The nanobody covered a largely helical surface on a TetR family transcriptional regulator C-terminal domain-containing protein from Actinomycetes, where hydrophobic side chains lay among several arginines. Nothing was measured experimentally; all structures and binding effects are computational predictions.

Target sequence: MTYAVLRYVRRNLERQEMLRLLALMAAEASAPDHPAHEWFRDRYERVVTAFTTAVRRDQELGRISNRRHPELIAAALVAMWDGLQLQWLIDPRRDLLAGMSAGLEDLLGDPAVGDRHP

Starting nanobody sequence: EVQLAESGGGLVEPGGSLRLSCAASGRISKNTLFGWGRQAPGKQRELVATILNKDVALYVDSVKGRFTISRDNAKNTVYLQMNSLKPEDTAVYYCNAFKVLAPIIDPESWGQGTQVTVSS

Predicted complex (target, then binder):
Amino acid sequence: MTYAVLRYVRRNLERQEMLRLLALMAAEASAPDHPAHEWFRDRYERVVTAFTTAVRRDQELGRISNRRHPELIAAALVAMWDGLQLQWLIDPRRDLLAGMSAGLEDLLGDPAVGDRHP
Amino acid sequence: EVQLAESGGGLVEPGGSLRLSCAASGRISKNTLFGWGRQAPGKQRELVATILNKDVALYVDSVKGRFTISRDNAKNTVYLQMNSLKPEDTAVYYCNAFKVLAPIIDPESWGQGTQVTVSS
Repeated sequence: MTYAVLRYVRRNLERQEMLRLLALMAAEASAPDHPAHEWFRDRYERVVTAFTTAVRRDQELGRISNRRHPELIAAALVAMWDGLQLQWLIDPRRDLLAGMSAGLEDLLGDPAVGDRHP
Repeated sequence: EVQLAESGGGLVEPGGSLRLSCAASGRISKNTLFGWGRQAPGKQRELVATILNKDVALYVDSVKGRFTISRDNAKNTVYLQMNSLKPEDTAVYYCNAFKVLAPIIDPESWGQGTQVTVSS
């Protein structure tokens, strides 16, 4: 799972303008009457569900500790990703890939990128 | 896989209008978003517009208020209505398709491009 996430993060580095627009729209869409409100609500539900399924599978395979609920791990992962990505969108000198790698190690306890530590 | 075919480009005077079309086929899902990018000579391809659903679209600042993206779900066709065209809009316009699972953007498919030239 960690490898797949970091691959997506690497691809996101090439799509800064689209990600900036999505972040702006997501903030505006927090208002319930915004035309994109349901779209963003549905998207977050789907992404958290997808990561919950993936975390649960890796817990069953012994790749991730099963001491925490997979739903909570998934929500924290998405929140960390959104937060680090927003910081990178504001200041692209930040190393989004390194930050995500360290955060995934903290959340999952199963490092995707060798010697990186939180 | 998604295949994309653009049409509707051409030569137009400043202040004029064009409507680009993109016929989409192949593996299209509810997570597939469509959009338009453009590439001017000697420059990198840049985003122009993306449609999230029939009522919601994203635009880069340089085209807001002038360009409108829309989609005909029955035909799987995406349109870009370009009004008040400027010489700076001269570029090859590409339709694209990609999946968004926020915060993720998956690899996109691109069409062959259609030339838009704005000059006197």

Numbering runs sequentially along each chain, without an antibody scheme. Initially, the binder's CDR3 reached the target's Y8, F51 and W81 through I104, lay against R15, M18 and L19 through I105, and paired E108 with R15. CDR2 covered the target's L21, M25 and W39, CDR1 met W39, R43 and R46, and the binder's framework L47 rested on E17, M18 and L21. Each design was built on the incumbent, the best sequence so far, and compared with it.

## Design 1: position 53

The predicted outcome for N to S at position 53, in CDR2, was a wash, and the starting sequence stayed. The asparagine had only grazed the target's W39, and serine made no lasting contact, so there was apparently little to lose.

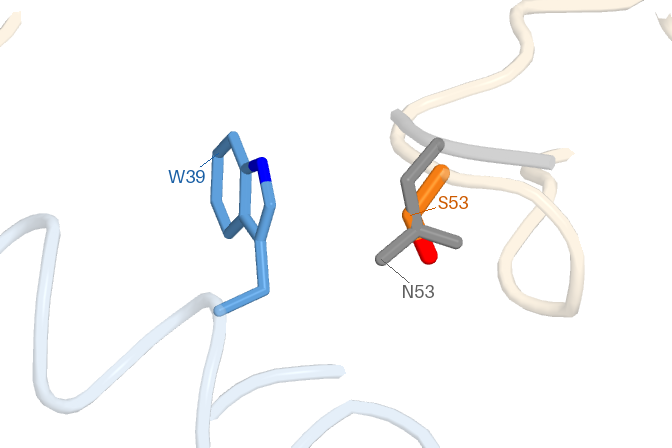
N to S at position 53 near the target's W39, with the old side chain gray, the new one orange and target residues blue. Throughout, dashed lines are the polar contacts of just the one model drawn; the text counts only contacts that most of the models share.

## Design 2: positions 57, 100 and 104

After A to V at position 57, V to L at 100 and I to T at 104, predicted affinity was reduced, and the incumbent remained. No reliable pose emerged. The binder's A57 and V100 had been marginal contacts, whereas I104 had packed against the target's Y8, F51 and W81. A smaller, polar threonine would suit those rings poorly, though its effect was not isolated.

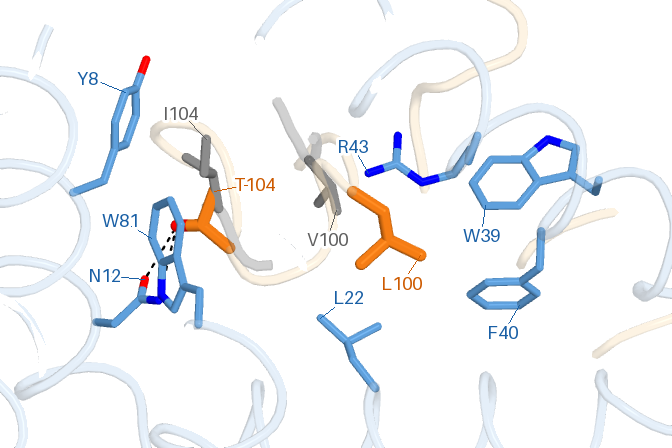
V to L at position 100 and I to T at 104, with target residues including Y8, L22 and W81.

## Design 3: position 103

With P to L at position 103, the design was predicted to match the incumbent and was not retained. Leucine preserved the backbone hydrogen bond to the target's N12 and the packing on W81, and also reached D82. Proline's ring seemed dispensable here.

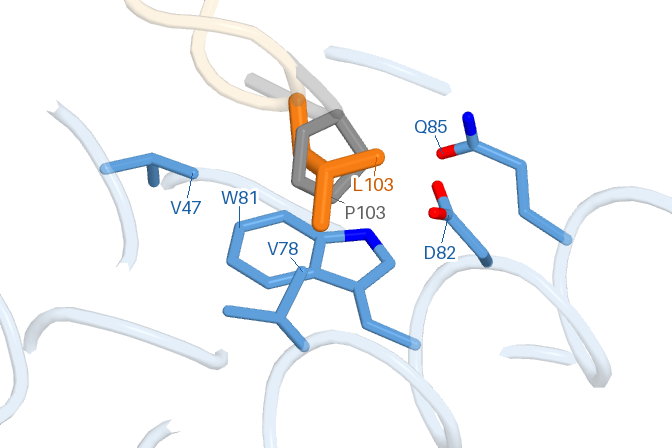
P to L at position 103, with the target's V78, W81 and D82.

## Design 4: positions 52, 103 and 105

Combining L to K at position 52, P to F at 103 and I to Y at 105 gave a large predicted loss and was discarded. The complex could not be modelled with confidence. A charge replaced the leucine on the target's W39, and bulky rings replaced the residues against W81 and L19; any of these could have disturbed the fit.

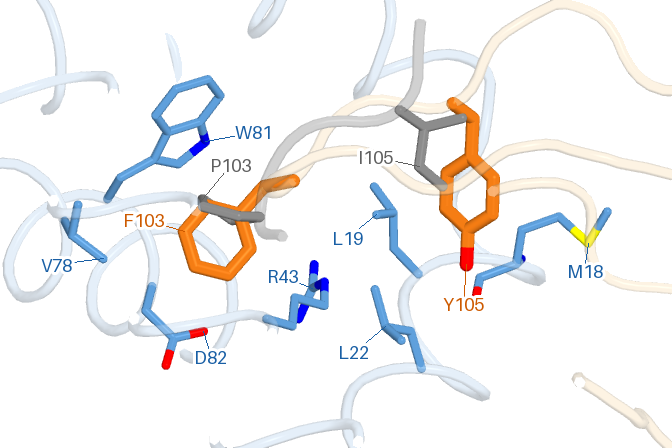
P to F at position 103 and I to Y at 105, with target residues including M18, L19 and W81.

## Design 5: positions 31, 50 and 52

Computed affinity fell after N to S at position 31, T to P at 50 and L to M at 52, leaving the incumbent in place. The binder's N31 had hydrogen-bonded to the target's R43 and R46, T50 had touched M18, and L52 had lain on W39. Serine has less reach and proline can distort a strand, but without a dependable pose the cause stayed open.

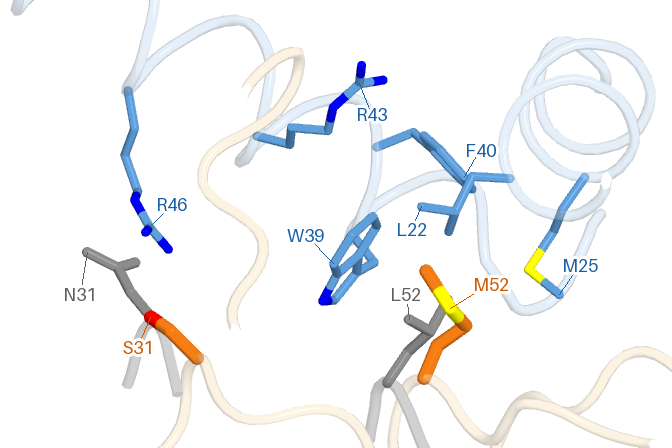
L to M at position 52 and N to S at 31, with the target's W39, R43 and R46.

## Design 6: position 105

With I to V at position 105, the design was expected to bind about as well as the incumbent, which stayed. Valine still packed on the target's R15 and L19, lost M18 and gained a backbone hydrogen bond to N12. A slightly shorter hydrophobic side chain appeared sufficient.

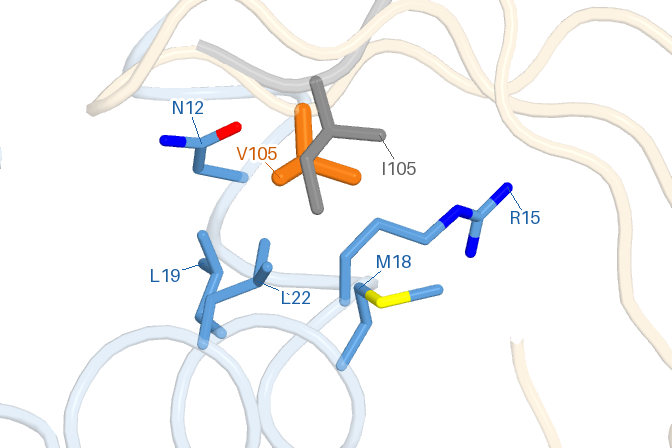
I to V at position 105, with the target's N12, R15, M18 and L19.

## Design 7: position 59

Y to S at position 59, in CDR2, was a wash in the predictions and was not kept. Neither side chain engaged the target consistently, which probably explains why removing a whole ring mattered so little.

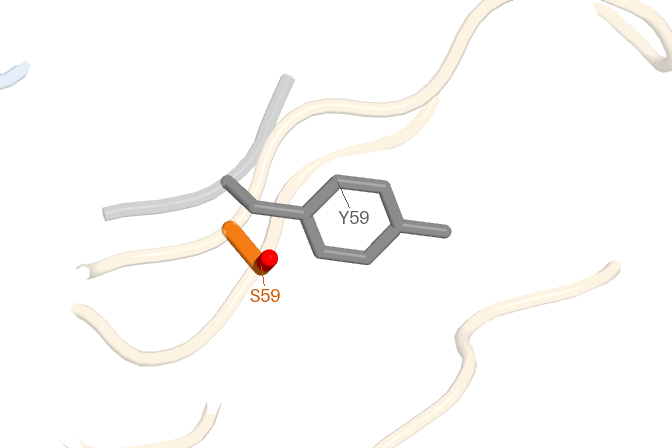
Y to S at position 59, with no target residue near enough to draw.

## Design 8: position 98

Predicted affinity after F to M at position 98 was essentially unchanged, as was the incumbent. Both residues packed on the target's M18, suggesting that this CDR3 contact did not need an aromatic ring.

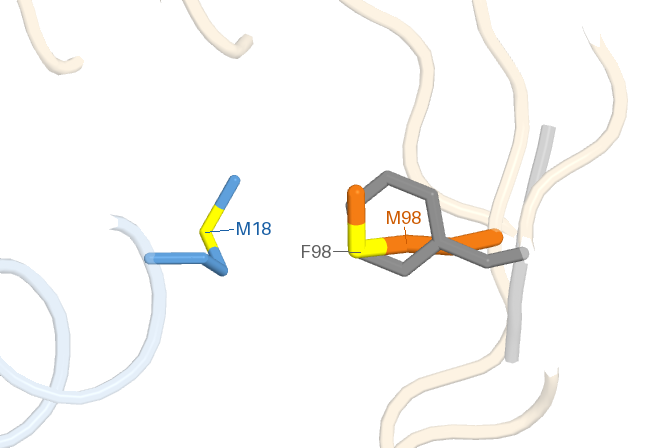
F to M at position 98, beside the target's M18.

## Design 9: position 30

K to S at position 30 left the design level with the incumbent in modelled binding, and it was set aside. Serine removed a positive charge near the target's R46 but scarcely touched that residue, and the binder's P107 lost its packing on R11. Relieving the apparent repulsion brought no net benefit.

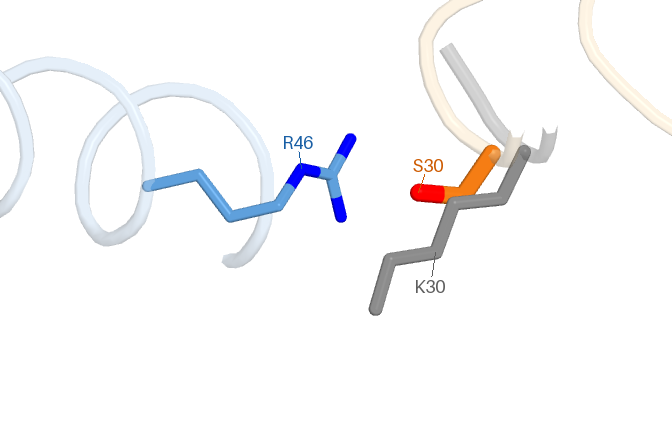
K to S at position 30, beside the target's R46.

## Design 10: position 59

The computed result for Y to F at position 59 was neither gain nor loss, so tyrosine stayed. This position again had no persistent target contact. The binder's E108 lost its salt bridge to the target's R15 in this model, without evident cost.

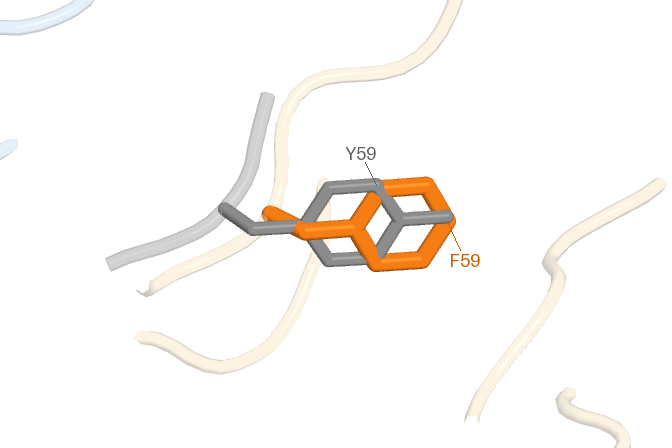
Y to F at position 59, with no target residue within drawing range.

## Design 11: position 102

Predicted affinity improved greatly after A to P at position 102, and this design became the incumbent. Alanine had just brushed the target's V47. Proline packed on W39 and R43, and the binder's neighbouring L101 also gained packing on R43. The ring probably supplied nonpolar surface against the tryptophan and the arginine's aliphatic stem, and may have stiffened CDR3 in a suitable shape.

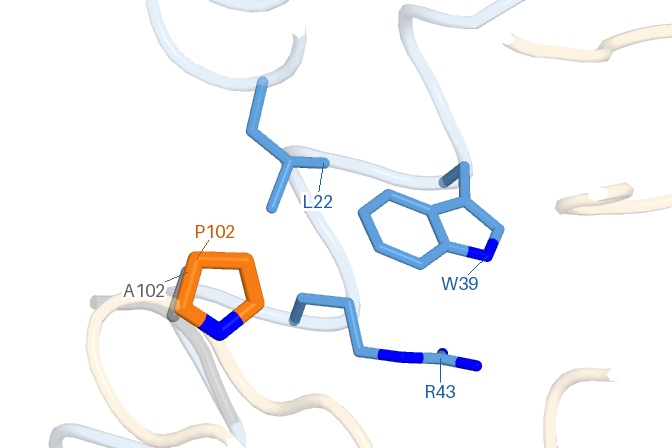
A to P at position 102, with the target's L22, W39 and R43.

## Design 12: positions 52, 58 and 105

Against L to Y at position 52, L to M at 58 and I to T at 105, the incumbent was predicted to be much the better binder and was kept. No trustworthy pose was found. The original side chains had packed on the target's W39, on L21, L22 and M25, and on R15 and L19, respectively. Altering their shape or polarity together may have spoiled that fit.

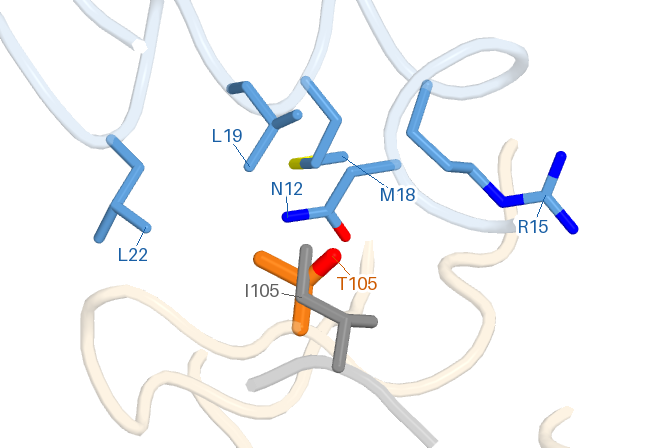
I to T at position 105, with target residues including R15, M18 and L19.

## Design 13: positions 31, 106 and 107

N to D at position 31, D to E at 106 and P to S at 107 yielded a predicted gain, and all three were carried forward. Where asparagine had hydrogen-bonded to the target's R46, aspartate formed salt bridges with R43 and R46. The binder's E106 gave up hydrogen bonds to the target's Y8 and R15, S107 lost proline's packing on R11, and framework L47 gained a backbone hydrogen bond to E17. Charge pairing is the likeliest explanation, although the aspartate was never tested alone.

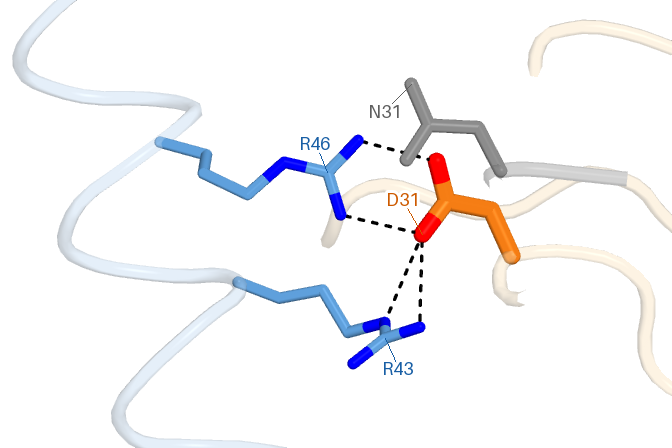
N to D at position 31, with the target's R43 and R46.

## Design 14: positions 58, 98 and 102

Modelled affinity was reduced after L to I at position 58, F to L at 98 and P to L at 102, and none was adopted. Positions 58 and 98 kept their partners. The binder's L102 still packed on the target's W39 and R43, adding L22 and a backbone hydrogen bond to R43, while neighbouring V100 and L101 lost L22 and R43. Contacts alone did not explain the decline; losing proline's rigidity may have contributed.

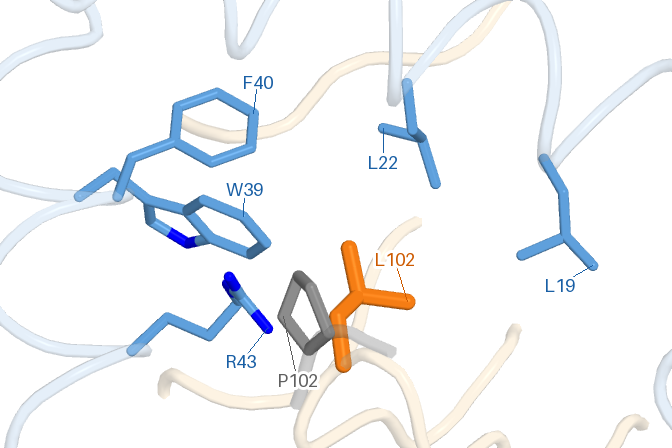
P to L at position 102, with target residues including L22, W39 and R43.

## Design 15: positions 31, 100 and 108

With D to Y at position 31, V to M at 100 and E to R at 108, the design was predicted to fall far behind the incumbent and was dropped. The binder's M100 still packed on the target's L22. Y31, however, traded salt bridges with R43 and R46 for packing, and R108 hardly touched R15, which glutamate had paired with. Removing acids from beside these arginines, while adding a like charge, plausibly caused the loss.

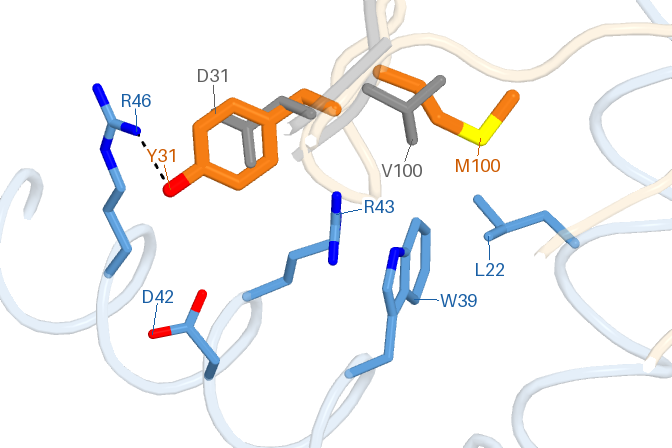
D to Y at position 31 and V to M at 100, with the target's L22, R43 and R46.

## Design 16: position 108

E to D at position 108 was a predicted wash, and glutamate stayed. The shorter acid kept the salt bridge to the target's R15, suggesting that either length could serve.

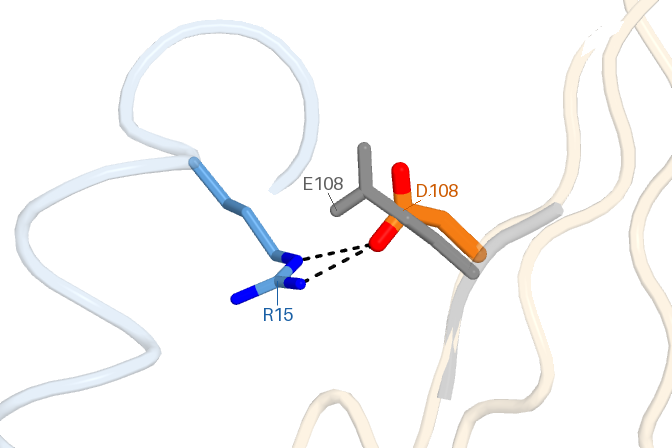
E to D at position 108, beside the target's R15.

## Design 17: positions 58, 103 and 104

Expected affinity dropped sharply after L to I at position 58, P to Y at 103 and I to V at 104, so the incumbent stood. The binder's I58 retained the target's L21 and M25. Y103 added packing on the target's V47, V78 and D82 and a hydrogen bond to D82, but V104 lost Y8, F51 and W81. The tyrosine may have displaced the loop, or valine may have been too short for that aromatic cluster.

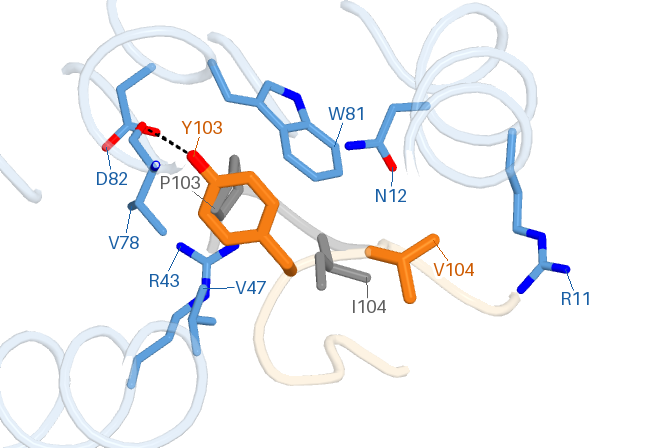
P to Y at position 103 and I to V at 104, with target residues including V78, W81 and D82.

## Design 18: positions 30, 33 and 103

The design with K to S at position 30, L to A at 33 and P to L at 103 was predicted to bind far less well than the incumbent and was rejected. The binder's S30 lost a backbone hydrogen bond to the target's R43, A33 lost W39, and L103 moved from N12 and W81 toward L22, A23, D82 and Q85. The substitutions at 30 and 103 had each been neutral alone, so suspicion falls on the shortened L33, though those tests used the starting sequence.

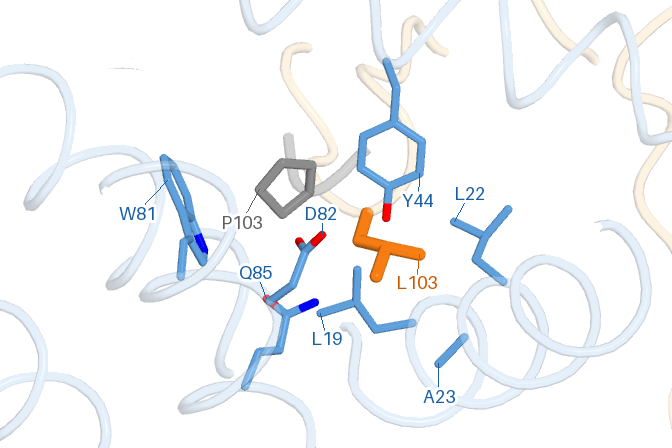
P to L at position 103, with target residues including L22, W81, D82 and Q85.

## Design 19: position 30

K to D at position 30 made no appreciable difference to predicted binding and was not kept. Aspartate removed the like charge near the target's R46, kept the backbone hydrogen bond to R43 and added one to W39. It formed no salt bridge, perhaps explaining why reversing the charge achieved so little.

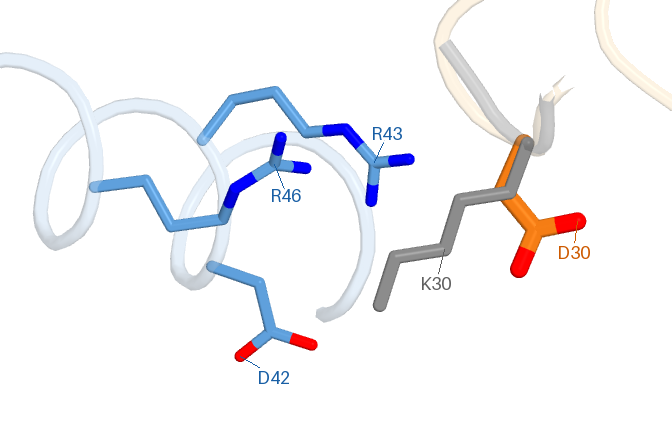
K to D at position 30, with the target's D42, R43 and R46.

## The resulting nanobody

Design 13 was the best overall, with a confidently modelled interface and far better predicted binding than the start. It carried N to D at position 31, A to P at 102, D to E at 106 and P to S at 107.

Final sequence: EVQLAESGGGLVEPGGSLRLSCAASGRISKDTLFGWGRQAPGKQRELVATILNKDVALYVDSVKGRFTISRDNAKNTVYLQMNSLKPEDTAVYYCNAFKVLPPIIESESWGQGTQVTVSS

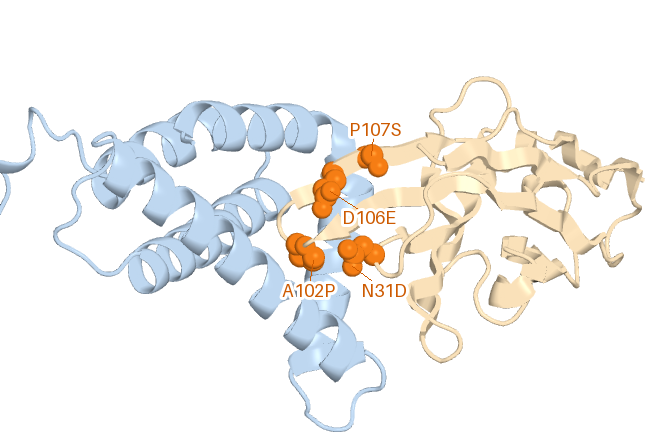
The whole final complex, target pale blue and binder pale orange, with side chains that differ from the start as orange spheres.

The predictions favored a hydrophobic CDR3 flanked by well-placed acids. The clearest preference was proline at binder position 102, against the target's W39 and R43. Grouped substitutions suggested keeping isoleucine at 104 for the target's Y8, F51 and W81, leucines at 33 and 52 for W39, and aspartate at 31 for R43 and R46. Position 105 accepted isoleucine or valine against the target's R15 and L19, 98 accepted phenylalanine or methionine against M18, and 108 accepted either acid beside R15. The substitutions tried alone at 30, 53 and 59 offered nothing.

The models disfavored combinations that shrank 33 or 104, replaced the leucine at 52, put aromatic rings at 103 or polar groups at 105, or removed the acids facing the target's arginines, although none of these was isolated as the cause.